Reading an antibody interface on a DUF3240 protein

The starting design is an antibody Fv modelled against a DUF3240 domain-containing protein from Pseudomonadota. All structures and binding outcomes here are computational predictions, and none has been measured.

Target sequence: MNQSLLTLICPPSLERPISTWLLEHEKISGFTTKQAYGHGSKPDTLDLIEQVEGRKKQIVFQIHVTSEIAEVIINDLKKDFKGTDIHYWLVPVIAAGQLDQL

Starting design: VH: QVQLKESGPGLVAPSQSLSITCTVSGFPLSRLTVNWIRQPPGKGLEWLGMIWHDGETDYNSALKSRLSITKDNSKSQVFLKMNSLQTDDTARYYCARLPGPYQRRMKKSYWGQGTLVTVSA VL: DIQMTQTTSSLSASLGDRVTISCRASHDIDDYLNWYQQKPDGTLKLLIYYADDLASGVPSRFSGSGSGTDYSLTISNLEQEDVATYFCQQYKSLPYTFGGGTKLEIK

Backbone model:
Amino acid sequence: MNQSLLTLICPPSLERPISTWLLEHEKISGFTTKQAYGHGSKPDTLDLIEQVEGRKKQIVFQIHVTSEIAEVIINDLKKDFKGTDIHYWLVPVIAAGQLDQL
Amino acid sequence: QVQLKESGPGLVAPSQSLSITCTVSGFPLSRLTVNWIRQPPGKGLEWLGMIWHDGETDYNSALKSRLSITKDNSKSQVFLKMNSLQTDDTARYYCARLPGPYQRRMKKSYWGQGTLVTVSA
Amino acid sequence: DIQMTQTTSSLSASLGDRVTISCRASHDIDDYLNWYQQKPDGTLKLLIYYADDLASGVPSRFSGSGSGTDYSLTISNLEQEDVATYFCQQYKSLPYTFGGGTKLEIK
Repeated sequence: MNQSLLTLICPPSLERPISTWLLEHEKISGFTTKQAYGHGSKPDTLDLIEQVEGRKKQIVFQIHVTSEIAEVIINDLKKDFKGTDIHYWLVPVIAAGQLDQL
Repeated sequence: QVQLKESGPGLVAPSQSLSITCTVSGFPLSRLTVNWIRQPPGKGLEWLGMIWHDGETDYNSALKSRLSITKDNSKSQVFLKMNSLQTDDTARYYCARLPGPYQRRMKKSYWGQGTLVTVSA
Repeated sequence: DIQMTQTTSSLSASLGDRVTISCRASHDIDDYLNWYQQKPDGTLKLLIYYADDLASGVPSRFSGSGSGTDYSLTISNLEQEDVATYFCQQYKSLPYTFGGGTKLEIK
């Protein structure tokens, strides 16, 4: 089985909608979120505080799944979150494991 | 398959508090959003509020001052509390998993059977 | 709050008929509309989500249509098991709100 890391980048307002959507998917065992700042955003995508700081608050989702499930997730996101400010990319995973299973 | 079942007091006096428990099985509660809905006898459905997977809540603004929704993921239970009951709070109370605005792929809802609560002196 | 209106509170029809139940929203709800069936014993299930998508396990004789503020549920080839009350519900914005319901009876 080929493994992938699906990364999603979204504004904070979408964190709960995306988390809820992912958690209800039976083939996703879990994901990690972290807070980040996006740099290089155009000023018209920033609120007033962001315009002063020159950066944009973002939430990063990291979802480790098979490449087949990643394709399903991406296609479903395109339908369910069409028109929203979500960026994504896939990275192939060479190896993964859990050390507590030794 | 997700299953939900309500357990409530049946009869409650006016001015007292209502407590209803929704027991969830077949899927981890920590991954679900649960809604509360009521239906007065012979009338339509009224959404009361919901609790998100992370424990955050949203309430119907008309009832927000009297409502509290909490949960215990380890017991797979969601709790509805409503204060200052009056006779027009008599209804069948349901817990349910409903489609949300970004859940266009939810092909099925799950409803409890509902529990009747009568508010009478 | 978005008000949901089902102007027909009850309907009587014959087996095999086609019936249409209307639902109107006070504001554009962008197809964020569910249809529910409530059997006489009070049990509820989802029939249609996102205005026209058929829920899992629901017969194809049920269909949804509409857009904007005006929506409909159509039941073709009525069967005895379709005796129920039908509710629309918007989920565009909180609070979620329901139509008043349409009770369907078979003559």

Numbering runs sequentially along each chain. VH makes the contacts, largely along a target helix. In CDR-H1, Arg31 hydrogen-bonds to the backbone of target Leu23 and Ile28. In CDR-H2, Trp52 and His53 rest on target Thr20, and Asp54 forms a salt bridge with target Arg16. In CDR-H3, Arg97 and Gln103 engage target Glu24, Tyr102 lies against target Pro17 and Phe81, and Arg104 reaches target Lys79 and Asp80. Each design is compared with its parent, the best design so far.

Q: How does VH Leu32→Arg/Arg97→Ile/Tyr102→Trp/Arg104→Ala fare?

A: It ranks far lower. The changes remove the arginines that met target Glu24 and Asp80, enlarge the ring beside target Pro17 and add a charge in CDR-H1. No reliable pose emerges, so neither the new contacts nor the responsible change can be identified.

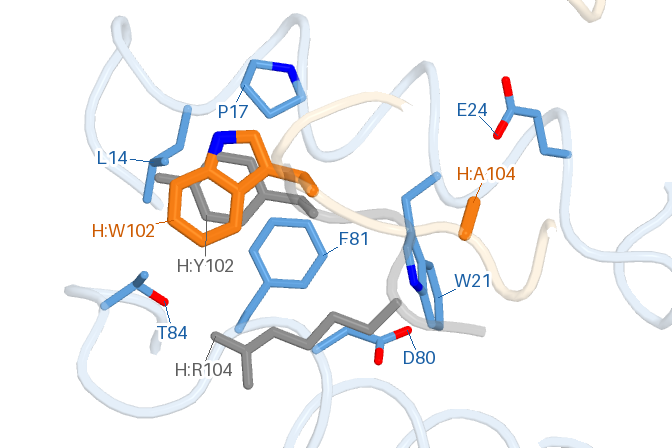
VH Tyr102→Trp/Arg104→Ala near target Pro17, Trp21, Asp80 and Phe81, with old side chains gray, new ones orange and target residues blue. Dashes in these pictures mark polar contacts in a single prediction; some don't hold up in repeat predictions, and the text doesn't count them.

Q: What happens with VH Gly100→Arg/Pro101→Lys/Arg105→Tyr and VL Leu33→Val?

A: This design ranks higher and becomes the parent. VH Arg100 makes a salt bridge to target Glu24 where glycine had no lasting contact. VH Arg105 only grazed the target, whereas Tyr105 hydrogen-bonds to the backbone of target Trp21 and His25 and packs against them, Glu24 and Asp76. VH Arg97 switches its salt bridge from target Glu24 to Glu26. VH Lys101 and VL Val33 make no stable contact. The new charge pairing and aromatic packing plausibly help, though no change is isolated here.

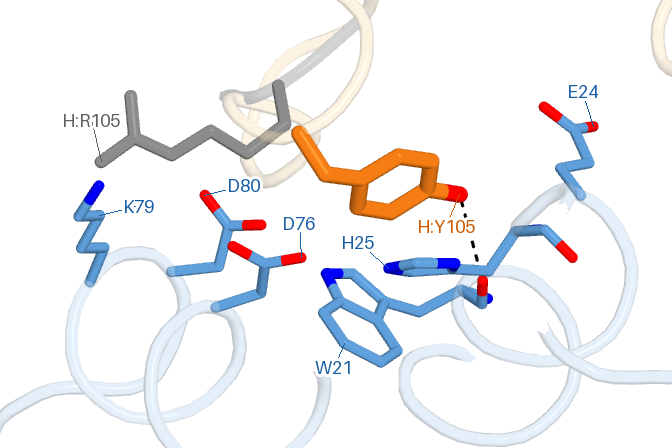
VH Arg105→Tyr with target Trp21, Glu24, His25 and Asp76.

Q: Where does VH Arg100→Glu/Gln103→Leu with VL Ala51→Ser/Asp53→Ser rank?

A: Far lower than the parent. VH Glu100 loses the salt bridge to target Glu24 and only brushes Thr20. VH Leu103 packs on target Thr20 and Trp21 but cannot keep glutamine's hydrogen bond to Glu24. Neither VL position engages the target. Trading partners of a carboxylate for a like charge and a hydrocarbon is the likely cost.

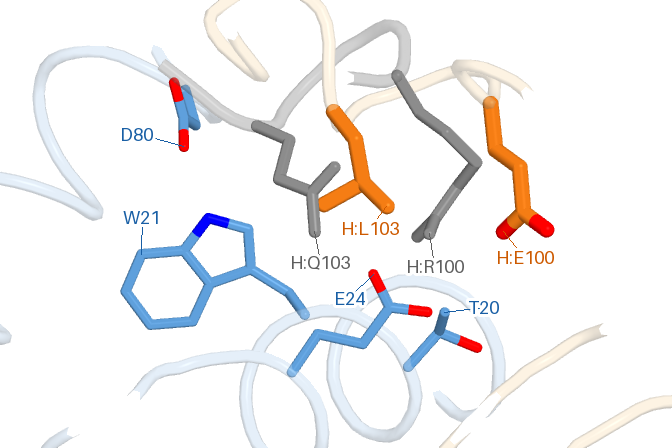
VH Gln103→Leu/Arg100→Glu with target Thr20, Trp21 and Glu24.

Q: What about VH Leu29→Val/Arg100→Glu/Gln103→Leu/Tyr105→Arg?

A: It also ranks far lower. VH positions 100 and 103 again release target Glu24, while position 29 stays out of contact. VH Arg105 exchanges tyrosine's hold on target Trp21 and His25 for salt bridges to Asp76 and Asp80, which apparently cannot offset the losses.

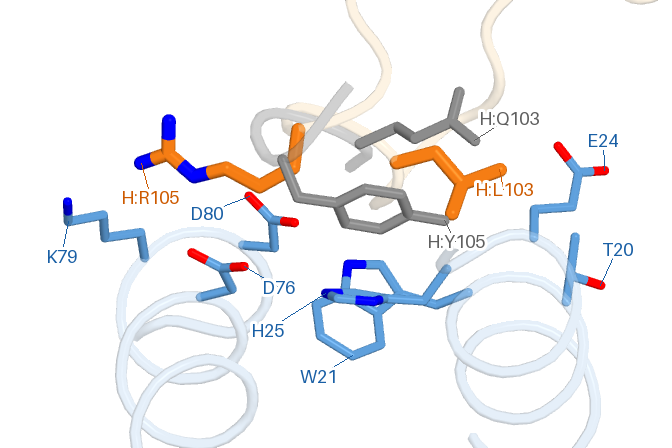
VH Tyr105→Arg/Gln103→Leu with target Trp21, Glu24, Asp76 and Asp80.

Q: How does VH Arg31→Asn/Gln103→Ile/Tyr105→His/Tyr110→Trp compare?

A: The design ranks far lower. Every replaced VH residue made hydrogen bonds: Arg31 and Tyr105 to the target backbone, Gln103 to target Glu24 and Tyr110 to target Glu26. Disturbing them together may be too much, but the predicted pose is too uncertain to say.

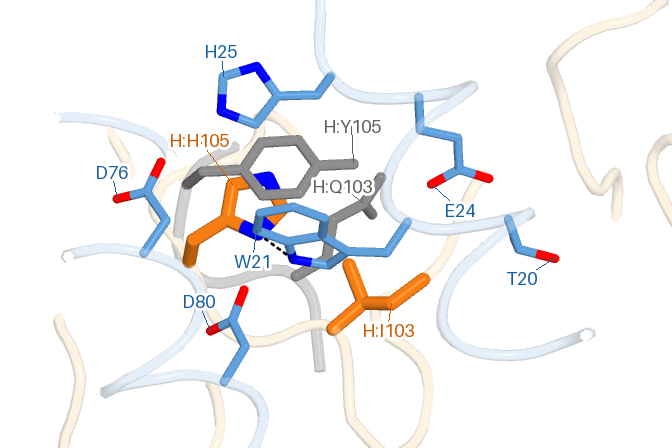
VH Tyr105→His/Gln103→Ile with target Trp21, Glu24 and His25.

Q: What follows from VH Phe27→Leu/Glu56→Ile/Arg100→Lys/Arg104→Lys?

A: A lower rank. The lysines keep contact with target Glu24 and Asp80, and VH Ile56 packs on target Arg16. However, VH Leu27 loses phenylalanine's contact with target Glu26, and VH Tyr105 loses its bond to the target Trp21 backbone. Preserving the positive charges is not enough in this combination.

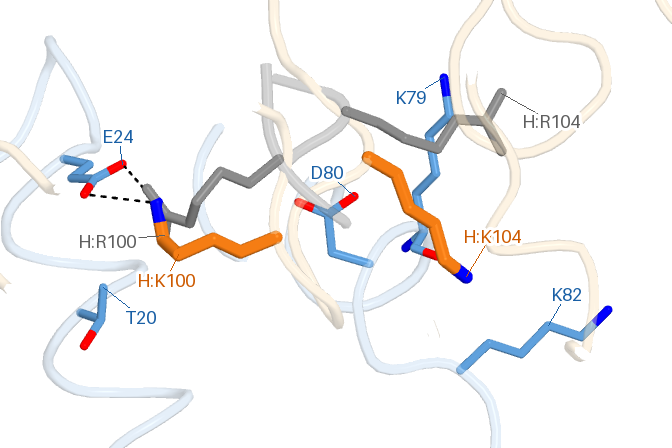
VH Arg104→Lys/Arg100→Lys with target Glu24, Lys79 and Asp80.

Q: What does VH Arg97→Gln do?

A: It ranks lower. Arginine bonded to the backbone of target Glu24 and formed a salt bridge with Glu26, but the shorter, neutral glutamine merely skims Glu24. VH Tyr110 also loses its bond to target Glu26. This acidic spot appears to need arginine's reach and charge.

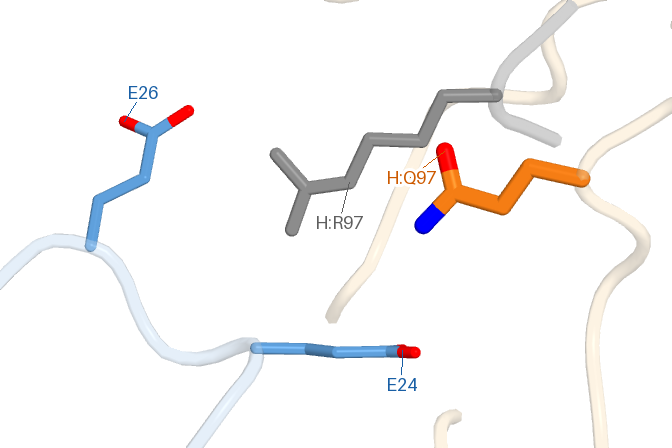
VH Arg97→Gln with target Glu24 and Glu26.

Q: How does VH Met106→Leu turn out?

A: It ranks higher and is carried forward. Neither side chain holds a contact with the target, but the backbone of VH Gln103 gains a hydrogen bond to target Asp80. Leucine may settle the shape of CDR-H3, an indirect effect that the contacts cannot confirm.

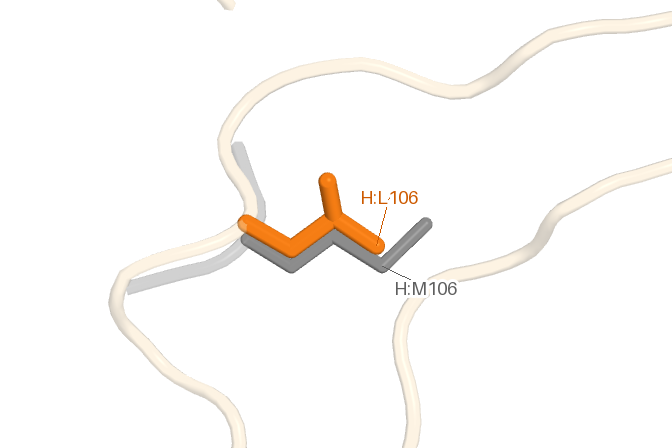
VH Met106→Leu, with no target residue close enough to be drawn.

Q: And VH Gln103→Phe?

A: This change ranks far lower. The ring packs on target Trp21 and Glu24, but the side-chain hydrogen bond to Glu24 and the backbone bond to Asp80 disappear. Together with the leucine and isoleucine designs, this suggests that hydrophobic packing cannot replace the amide here.

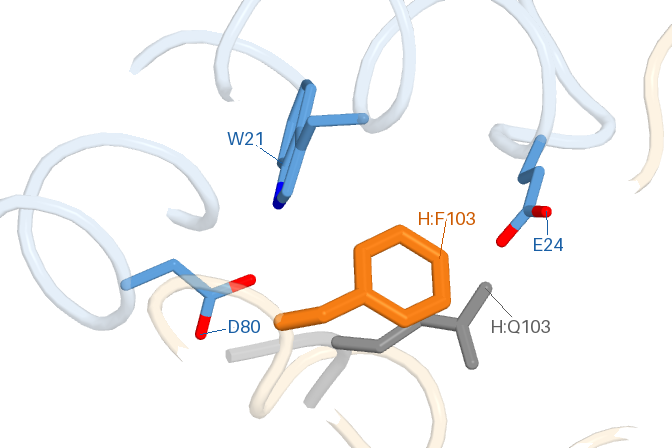
VH Gln103→Phe with target Trp21, Glu24 and Asp80.

Q: What is the effect of VH Glu56→Phe?

A: The design ranks far lower. Phenylalanine packs on target Arg16, which glutamate hardly reached. Elsewhere, VH Arg97 loses its salt bridge to target Glu26 and VH Gln103 its bond to target Asp80. The bulky ring may shift the Fv at the expense of more useful contacts.

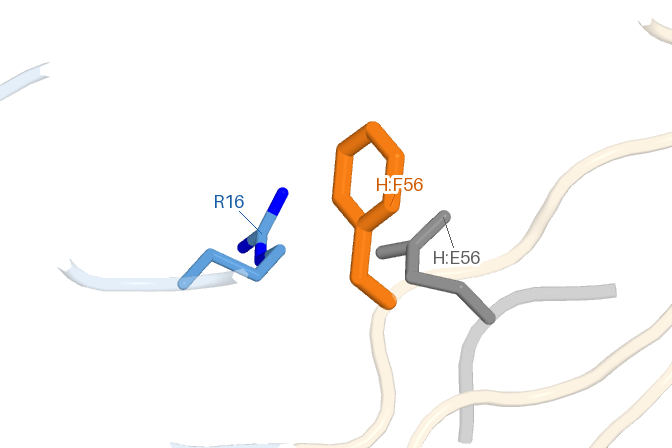
VH Glu56→Phe with target Arg16.

Q: How does VH Glu56→Asp/Arg100→Glu/Gln103→Leu/Tyr105→Arg place?

A: It ranks far lower than its parent. VH Asp56 gains a salt bridge to target Arg16, and VH Arg105 gains one to target Asp76. Yet VH positions 100, 103 and 33 all lose their polar bonds to target Glu24. Those shared losses probably explain why every design pairing VH Glu100 with Leu103 falls so far.

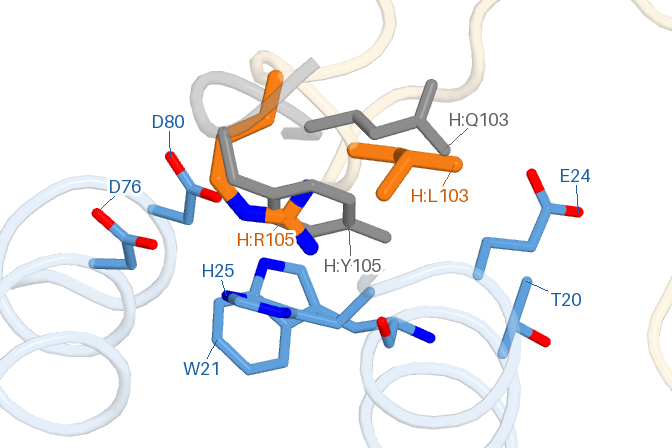
VH Tyr105→Arg/Gln103→Leu with target Trp21, Glu24, His25 and Asp76.

Q: What comes of VH Tyr105→Leu?

A: Leucine ranks lower. It moves toward target Asp76, Lys79 and Asp80, giving up tyrosine's packing and backbone hydrogen bonds at Trp21 and His25. The site seems to reward a broad ring with a hydroxyl more than hydrophobicity alone.

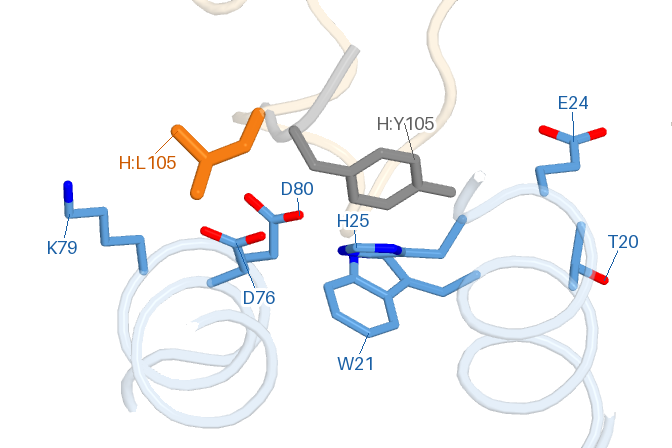
VH Tyr105→Leu with target Trp21, His25, Asp76, Lys79 and Asp80.

Q: Where does VH Glu56→Gln land?

A: It ranks higher, giving a new parent. Both residues make only glancing contact with target Arg16, so contacts do not explain the gain. Removing a negative charge without adding bulk may suit this largely acidic site.

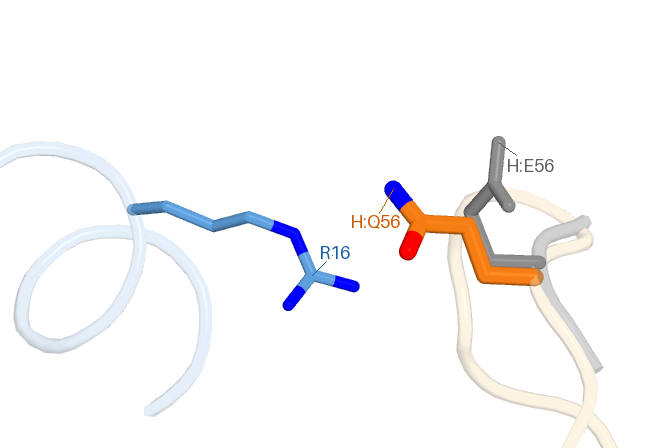
VH Glu56→Gln with target Arg16.

Q: How does VH Arg31→Asn perform by itself?

A: It ranks lower. Asparagine keeps the packing and backbone hydrogen bond at target Leu23 but loses the bonds to His25 and Ile28. Arginine's length and multiple donors probably let it span this stretch of target backbone.

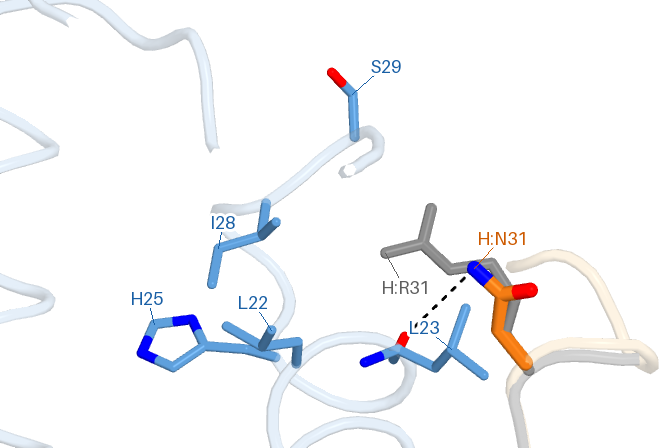
VH Arg31→Asn with target Leu23, His25 and Ile28.

Q: What does VH Thr33→Tyr bring?

A: A far lower rank. Threonine's hydrogen bond to target Glu24 gives way to packing on Thr20 and Glu24. VH His53 loses its hold on target Thr20, suggesting that the large ring crowds a space suited to a small hydroxyl side chain.

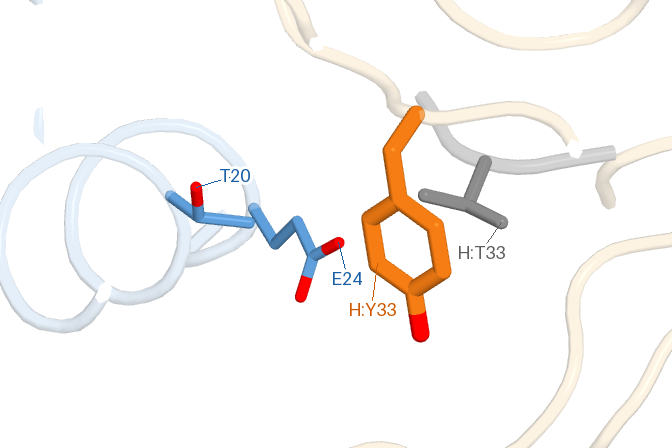
VH Thr33→Tyr with target Thr20 and Glu24.

The best design overall carries VH Glu56→Gln/Gly100→Arg/Pro101→Lys/Arg105→Tyr/Met106→Leu and VL Leu33→Val. It ranks far higher than the start, with moderate confidence in its predicted interface.

Final design: VH: QVQLKESGPGLVAPSQSLSITCTVSGFPLSRLTVNWIRQPPGKGLEWLGMIWHDGQTDYNSALKSRLSITKDNSKSQVFLKMNSLQTDDTARYYCARLPRKYQRYLKKSYWGQGTLVTVSA VL: DIQMTQTTSSLSASLGDRVTISCRASHDIDDYVNWYQQKPDGTLKLLIYYADDLASGVPSRFSGSGSGTDYSLTISNLEQEDVATYFCQQYKSLPYTFGGGTKLEIK

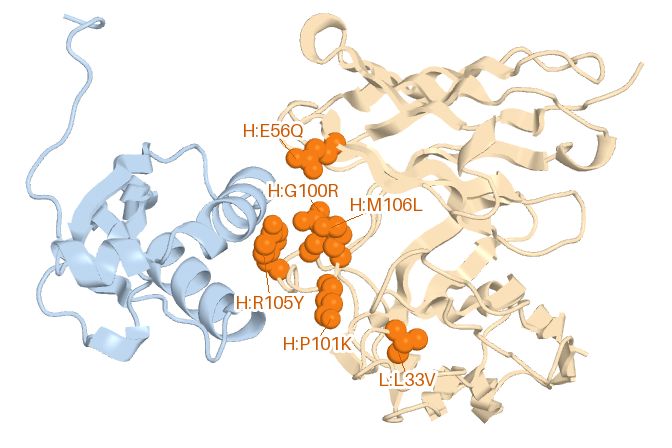
The whole final complex, with the target pale blue, the binder pale orange and side chains that differ from the start as orange spheres.

The predictions favor surrounding target Glu24 with polar partners: a small hydroxyl at VH 33, an amide at VH 103 and a positive charge at VH 100, though that last position was never changed alone. They favor arginine at VH 97 for target Glu26, arginine at VH 31 for the target backbone from Leu23 to Ile28, and tyrosine at VH 105 against target Trp21 and His25. VH Trp52 and His53 on target Thr20, Asp54 on target Arg16 and Arg104 on target Asp80 complete the modelled core, but their individual value is untested. At the margins, VH Gln56 and Leu106 are preferred. The predictions disfavor large rings at VH 33, 56 and 103, and combinations that give up polar bonds to target Glu24, even when they add packing or salt bridges elsewhere.